Designing a minibinder against DinB

A leucine on one of the target's helices anchors the starting interface, its hydrophobic side chain pressed against the binder. The target is the damage-inducible protein DinB from Cytophagales, and the binder is a helical miniprotein of 82 residues. Every structure and binding outcome here comes from a predictive model, and none is measured.

Target sequence: MKEYLLELARYNVWANAKLSAWLSQISVEQWKREFGGSFKSLEATALHIVSAEKIWFERLEGKPQPFLSLTFQGDRDEVLAIWKSASANLERYLVDSSEESLREKFTYRNLKGNEFTDERSKVLAHVFNHSTYHRGQLVNYLREVGFTAIESTDLINFYRLNE

Starting binder: SNEASKEAADEMKRLYEAGDLERLLDLIRQAIRKATNIEYFRKYVDYLYKAGDAVAEAKAKGEDVTEAERKFKELKSMVDDV

Modelled complex:
């Protein structure tokens, strides 16, 4: 279980780095462009992914902080730097985890204040799946703004690179 | 600071009780953006959901809640996935 989750964490670092490189190449106007109605943009979607990775790591560590997407006032470079750190933290958490600890449950509160008790392994699987879903949205929005230098982020391509 | 955070929470209570939903939601956004303390952050999120309930009640009574509802939906969408 740990080995598989660690592969997914390393994939998450790799895929996020590709997206970050693409997002650094677009204009500020493209970064902030709204799609399909208010409140959806490359900026909002990236910040959501980063915020989710950050809060889940903090919950796993038992040290939750105010939710980043609601408090953040910085620029794109700051978002991308926090994203790199958040992804690396999730990988390091798994490196430092035992198989036994990953099967254990922990208690956390969502932003609404509701309490949940879940297996650490399932929370980690959730965060990697959540980031994959929203990376797909980022790719679509990048194409919408005319950015065409997109490469595949398929998981199988990552595994082939490590052969 | 803790004093500024407490003042914001106290003002949210006053605006909520007064039914001034647009000003309440503006204050919630401002306070959330400055939050460094998780316990006060949670209090502000509590007021966000209270404001949402009040918007829904006002709308059911036929009041014009267009701006309050827009402000609430914006903030709520930022918290719904977590």
């Amino acid at each position: 279980m740990k080995e598989y989750l660690l592969e997914l964490a390393r994939y998450n670092v790799w895929a996020n780095a590709k997206l970050s490189a693409w997002l650094s190449q677009i204009s500020v106007e493209q970064w902030k462009r709204e799609f399909g109605g208010s409140f959806k943009s490359l900026e909002a979607t990236a910040l959501h992914i980063v915020s989710a990775e950050k809060i889940w790591f903090e919950r796993l560590e038992g040290k939750p902080q105010p939710f980043l997407s609601l408090t953040f006032q910085g620029d794109r470079d700051e978002v991308l730097a926090i994203w790199k750190s958040a992804s690396a933290n999730l990988e390091r958490y798994l490196v430092d985890s035992s198989e036994e600890s990953l099967r254990e449950k922990f208690t956390y509160r969502n932003l609404k204040g509701n309490e949940f008790t879940d297996e650490r392994s399932k929370v980690l699987a959730h965060v990697f799946n959540h980031s994959t879903y929203h990376r797909g949205q980022l790719v679509n929005y990048l194409r919408e703004v005319g950015f065409t230098a997109i490469e595949s982020t398929d998981l199988i391509n990552f595994y082939r690179l490590n052969e | 600071s803790n004093e500024a955070s407490k003042e914001a929470a106290d003002e949210m209570k006053r605006l909520y009780e007064a039914g001034d939903l647009e000003r309440l939601l503006d204050l919630i956004r401002q306070a959330i953006r400055k939050a460094t303390n998780i316990e006060y952050f949670r209090k502000y999120v509590d007021y966000l959901y209270k404001a949402g309930d009040a918007v829904a009640e006002a709308k059911a009574k036929g009041e014009d809640v267009t701006e309050a509802e827009r402000k609430f939906k914006e903030l709520k969408s930022m918290v719904d996935d977590v």

At the outset, binder Ile32, Phe41, Met78 and Val79 gather around that leucine, target Leu70. Binder Ile38 lies along target Pro64, Gln65 and Pro66, and binder Tyr49 rests on target Lys112. Each round edits the best binder so far, called the incumbent, and is compared with it.

Q: What does R33D/E74D do to the starting design?

A: It scores below the start and is dropped. Binder Arg33, on the second helix, has a backbone hydrogen bond to target Gln73, and binder Glu74, on the fourth, lies against target Phe39. Short aspartates may offer too little surface, but the model cannot place this variant reliably, so its contacts remain unknown.

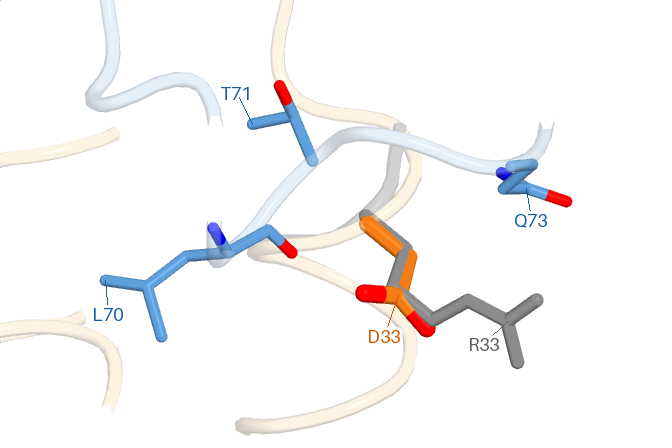
R33D near target Leu70, Thr71 and Gln73, with the variant overlaid on the earlier pose, the old side chain gray, the new one orange and target residues blue. Only one of the repeated predictions is pictured each time, with dashes for its possible hydrogen bonds; the discussion ignores those that don't recur across predictions.

Q: How does M78K fare, on the binder's fourth helix?

A: It outperforms the start in silico by a wide margin and becomes the incumbent. The methionine touches only target Leu70. Lysine keeps that contact and adds packing and a backbone hydrogen bond with target Ser69. Binder Ser77 also meets target Phe39, although Arg33 loses its bond to target Gln73. Lysine plausibly suits this spot because its carbon chain covers the leucine while its charged tip can stay in water.

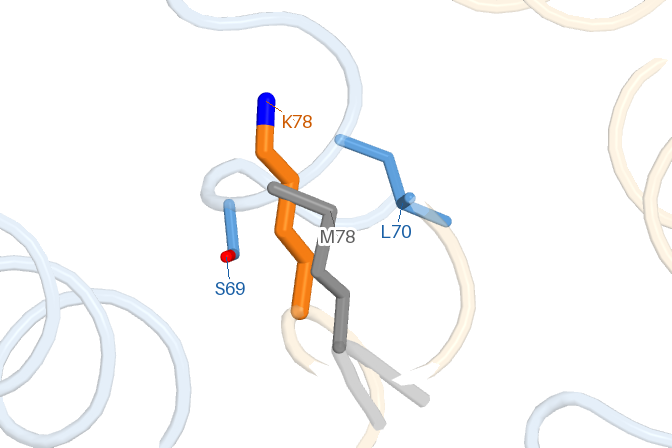
M78K beside target Ser69 and Leu70.

Q: What about E74A/D80E?

A: The pair is predicted to be neutral and is not kept. Alanine at binder position 74 still touches target Phe39, suggesting that the glutamate's charge is dispensable. In the binder's tail, Asp80 has a backbone hydrogen bond to target His48, whereas Glu80 only grazes His48 and His134. A new bond from binder Arg33 to target Gln73 may offset that loss.

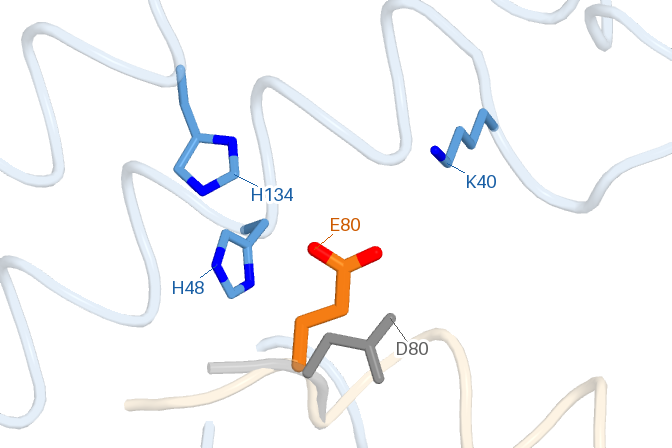
D80E near target Lys40, His48 and His134.

Q: Suppose the charge at position 74 is reversed, with E74R?

A: The variant scores level with the incumbent, which stays. Binder Arg74 keeps the contact with target Phe39 and forms a salt bridge with target Glu34, while Arg33 bonds to target Gln73. The contacts do not explain why these additions bring no gain, though exposed salt bridges often do little more than repay the cost of displacing water.

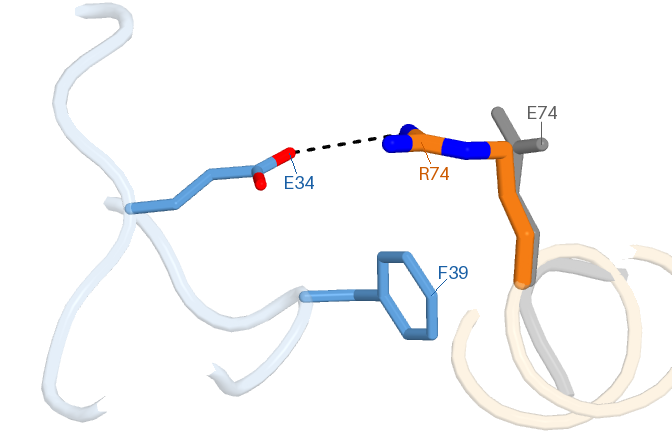
E74R with target Glu34 and Phe39.

Q: What follows from K78E/D81E?

A: This variant underperforms in silico and is set aside. Binder Glu78 retains target Leu70 but lets go of Ser69, while Glu81 in the tail settles against target His48, which aspartate only brushes. Binder Val45, Ser77 and Asp80 also lose their respective contacts with target Leu111, Phe39 and His48. Losing the lysine is a plausible cause, but this round cannot separate the edits.

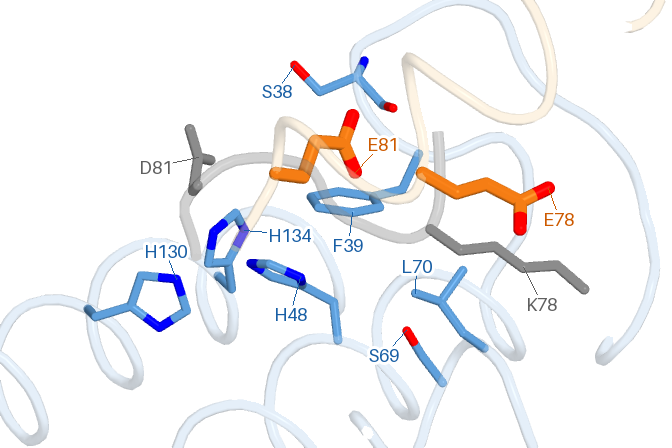
K78E/D81E among target Phe39, His48, Ser69, Leu70, His130 and His134.

Q: And K78I, which puts a hydrophobic side chain there?

A: The edit is predicted to be deleterious, so Lys78 stays. Isoleucine packs against target Phe67, Ser69 and Leu70, but the hydrogen bond to Ser69 disappears. Binder Arg33 regains its backbone bond to target Gln73, while Val45, Ser77 and Asp80 again lose their contacts. A stiff, branched side chain may seat the helix differently, at a cost that extra local packing cannot cover.

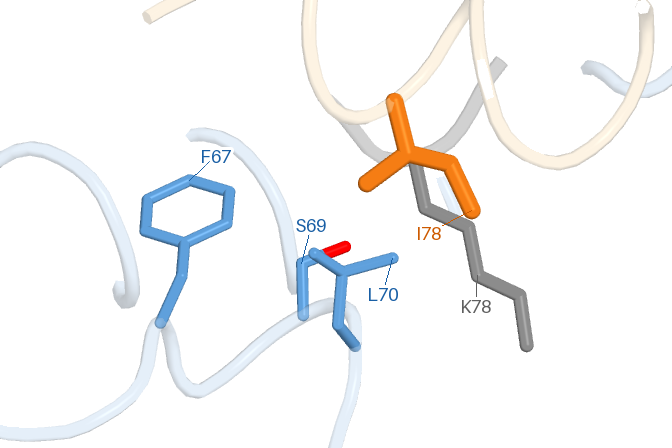
K78I against target Phe67, Ser69 and Leu70.

Q: Where does K78W land?

A: It scores far below the incumbent and is discarded. No dependable pose emerges, so nothing can be said about what replaces the lysine's contacts with target Ser69 and Leu70. One reasonable inference is that a broad, rigid ring cannot fit where a slender chain does.

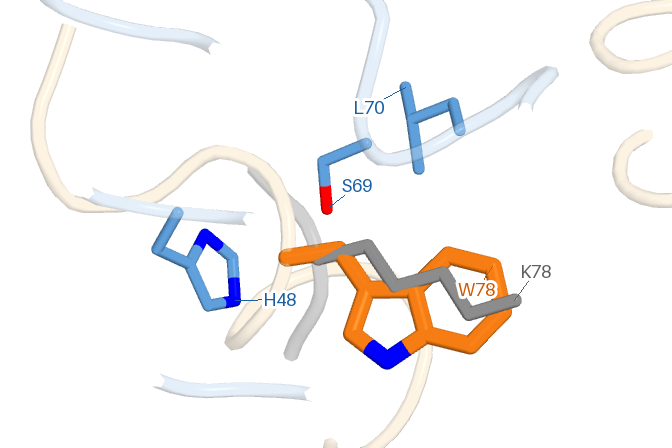
K78W near target His48, Ser69 and Leu70.

Q: Turning to the binder's third helix, what does I38V/R42Y do?

A: Its predicted effect is neutral, and the incumbent stands. The smaller Val38 holds target Gln65 and Pro66 but no longer reaches Pro64. Tyr42 replaces an arginine lying against the like-charged target Arg109; it touches target Leu111 and hydrogen-bonds to the backbone of Gln65. Elsewhere, binder Arg33 recovers its bond to target Gln73, while Glu74 and Ser77 leave target Phe39. Gains and losses may cancel.

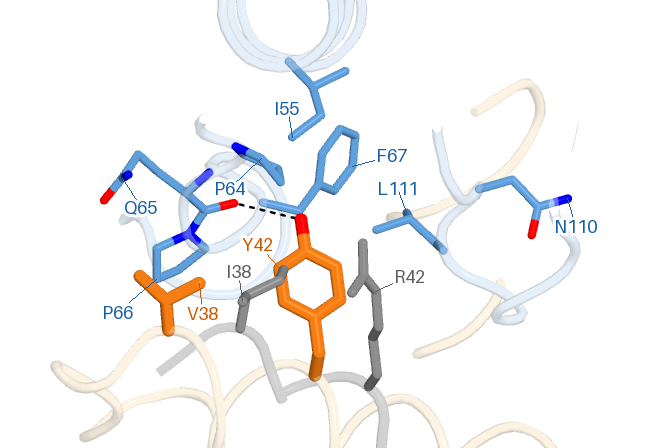
I38V/R42Y near target Pro64, Gln65, Pro66, Phe67, Asn110 and Leu111.

Q: How does N37Q/Y49N compare?

A: It falls below the incumbent in silico and is not carried forward. Binder position 37, in a loop, skims target Pro66 with either amide. On the third helix, Tyr49 lies against target Lys112, which Asn49 hardly reaches, and binder Val45 loses target Leu111. The weakened contact with the lysine is the likelier explanation, though neither edit is tested alone.

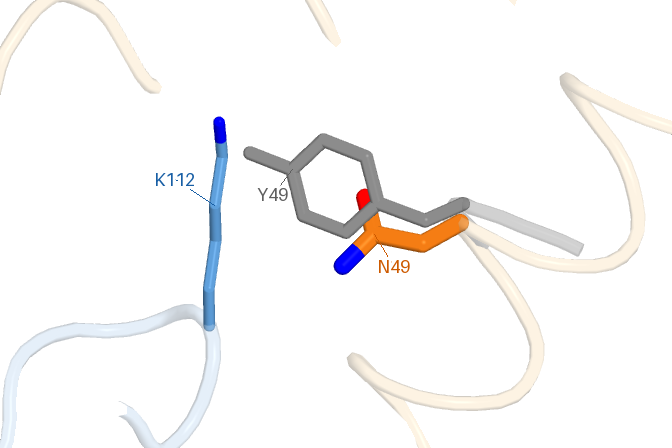
Y49N beside target Lys112.

Q: What happens with R42W/Y49D?

A: The two score about the same as the incumbent, and neither is adopted. Binder Trp42 removes the like-charge pairing, spreads across target Arg109, Leu111, Lys112 and Gly113, and bonds to the backbone of Asn110. Binder Asp49 keeps the contact with target Lys112 and adds a salt bridge, and Val45 touches that lysine too. The richer contacts give no clue to the flat result.

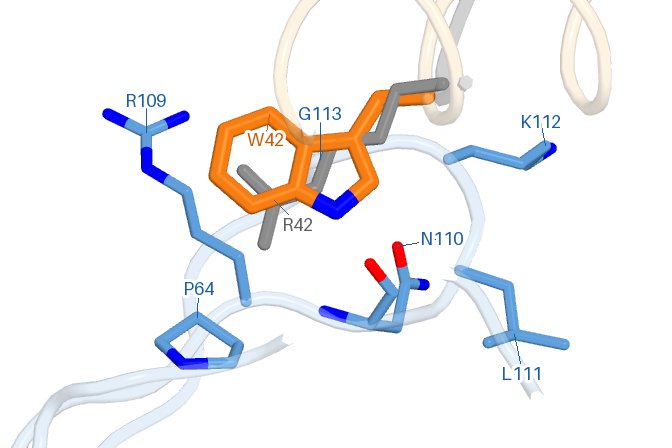
R42W beside target Arg109, Asn110, Leu111, Lys112 and Gly113.

Q: What is the result of I32F/E74R?

A: The combination is predicted to be beneficial and becomes the incumbent. On the binder's second helix, Phe32 takes over the isoleucine's contact with target Leu70. Arg74 again pairs with target Glu34 and lies on Phe39, while binder Val45 and Asp80 lose target Leu111 and His48. Because E74R alone is neutral on the same background, the gain points to Phe32, by itself or together with the arginine. Its ring may cover the leucine more fully.

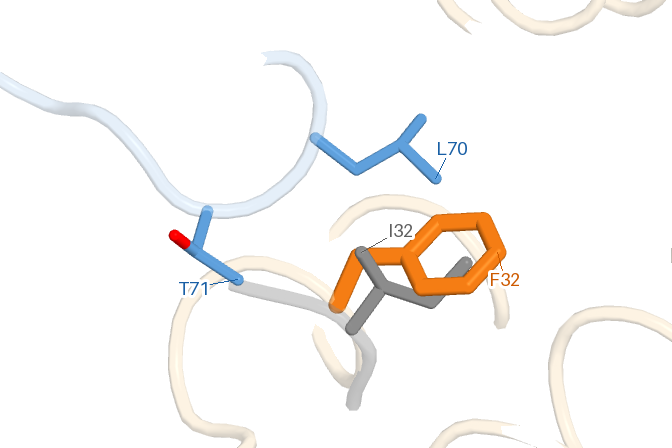
I32F with target Leu70 and Thr71.

Q: What does R70M change, on the binder's fourth helix?

A: It scores on a par with the incumbent and is left out. Binder Arg70 only brushes target Phe39, whereas methionine packs against it, and binder Ile38 picks up target Pro64. Methionine is a natural partner for an aromatic ring, but this contact may be too peripheral to matter.

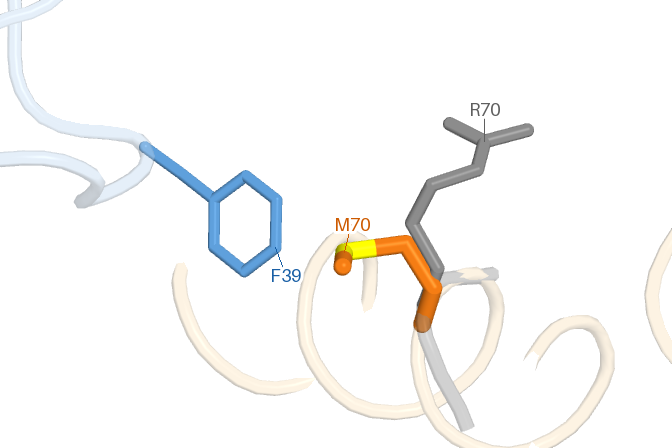
R70M next to target Phe39.

Q: How about N37K/K78P?

A: The pair underperforms the incumbent in silico and is dropped. Binder Lys37, like the asparagine, scarcely touches target Pro66. Pro78 gives up target Ser69 and Leu70 for a backbone hydrogen bond to His48, while binder Ser77 leaves target Phe39 and Phe41 gains target Thr71. Proline lacks an amide hydrogen and tends to distort helices, making it the more probable cause, although it is not isolated.

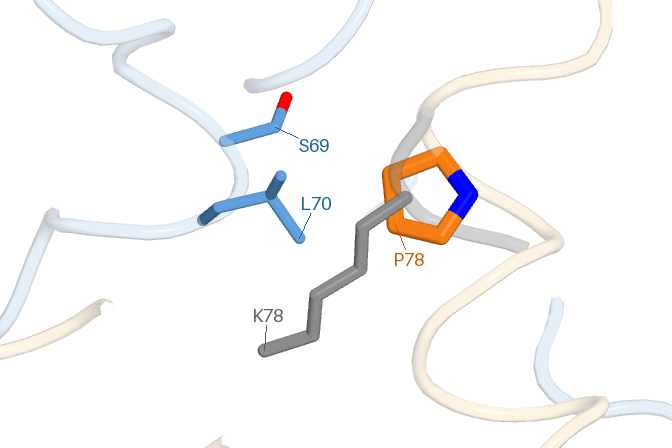
K78P near target Ser69 and Leu70.

Q: What comes of R42Y/V79I?

A: It scores above the incumbent and takes its place. Binder Tyr42 lies across target Arg109, Leu111 and Gly113, and with the binder's arginine gone, Glu39 forms a salt bridge to target Arg109. On the fourth helix, Ile79 keeps the valine's contacts with target Leu70 and Leu111 and extends to Phe67. Binder Ile38 also reaches target Pro64. Charge relief and fuller hydrophobic packing may both help, but neither edit is isolated, and R42Y is neutral in its earlier pairing with I38V.

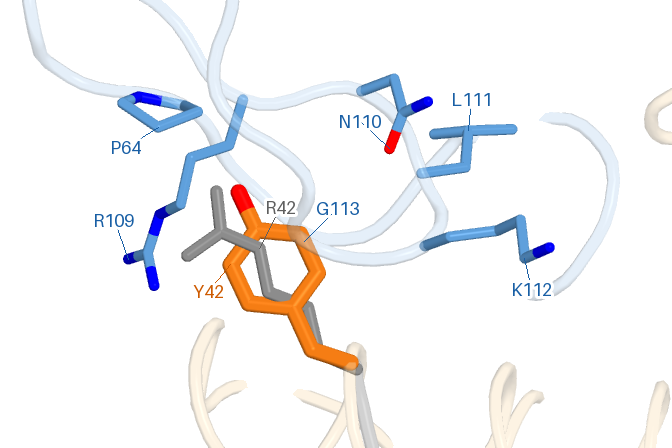
R42Y among target Arg109, Asn110, Leu111, Lys112 and Gly113.

Q: What do the conservative substitutions F32W/R74K do?

A: They are predicted to be strongly deleterious, and the incumbent remains. Binder Trp32 still touches target Leu70. Lys74 stays on target Phe39 but loses the salt bridge to Glu34, and binder Lys78 no longer packs against target Ser69. Since position 74 tolerates other changes, crowding by the larger ring is a reasonable suspicion, though an unproven one.

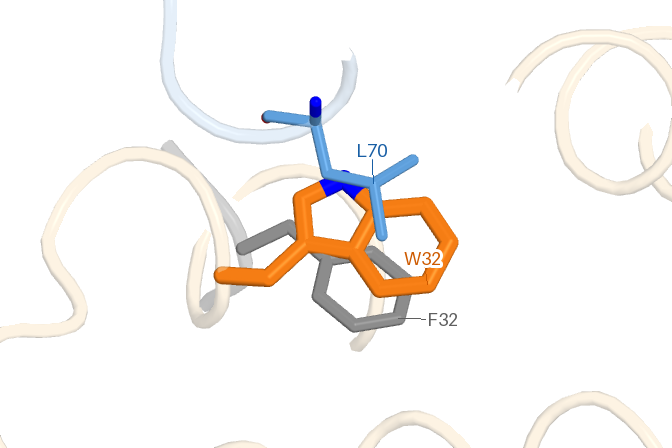
F32W beside target Leu70.

Q: And I38V/E39D, which shortens neighbouring side chains?

A: The variant scores below the incumbent and is not kept. On the binder's third helix, Val38 only skims target Pro64, Gln65 and Pro66, where isoleucine sits snugly. Asp39 loses the glutamate's salt bridge to target Arg109 and finds no stable partner. Both apparently lack reach, and their shares of the loss are unknown.

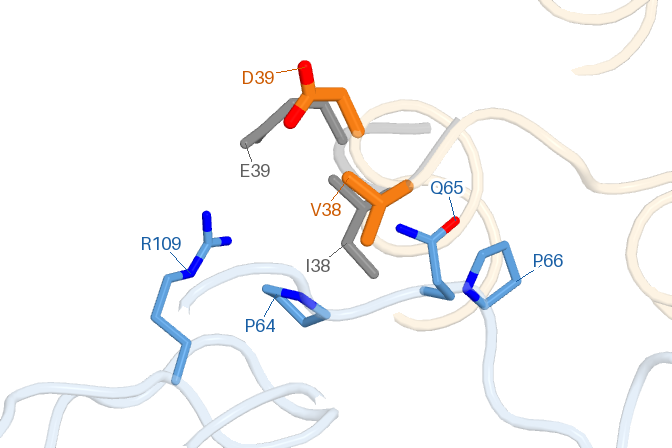
I38V/E39D near target Pro64, Gln65, Pro66 and Arg109.

The best design overall carries I32F/R42Y/E74R/M78K/V79I. It far outperforms the start in silico, and its interface is predicted with confidence.

Final binder: SNEASKEAADEMKRLYEAGDLERLLDLIRQAFRKATNIEYFYKYVDYLYKAGDAVAEAKAKGEDVTEAERKFKRLKSKIDDV

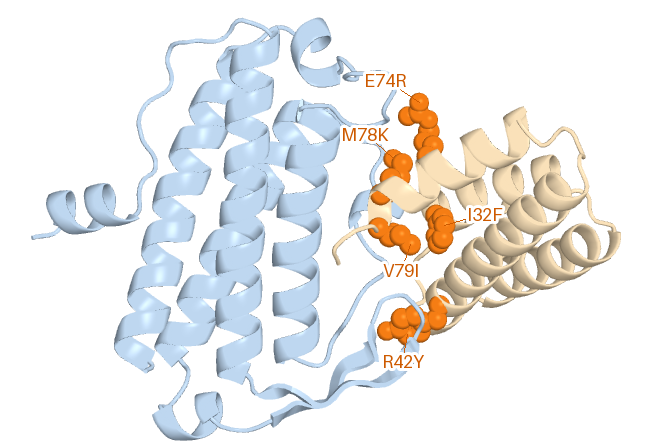
The final complex, with the target pale blue, the binder pale orange and side chains that differ from the start shown as orange spheres.

What, then, does this target want? The predictions favor hydrophobic cover for target Phe67, Leu70 and Leu111, supplied by binder Phe32, Phe41, Ile79 and Val82. The clearest preference is at binder position 78, where slender, flexible lysine lies on target Leu70 and bonds to Ser69.

Around that core, the favored design has Ile38 along target Pro64 to Pro66, and Glu39 long enough to reach target Arg109, with uncharged Tyr42 beside it. Binder position 49 appears to need a side chain that engages target Lys112, whether by a ring or a negative charge. Binder positions 70 and 74, near target Phe39, are more forgiving.

The predictions argue against methionine, isoleucine and especially tryptophan at binder position 78. From paired edits, they also caution against glutamate or proline there, tryptophan at 32, and shorter side chains at 33, 38 and 39. Added contacts at the rim often leave predicted binding unchanged, so the fit around the target's Leu70 deserves attention first.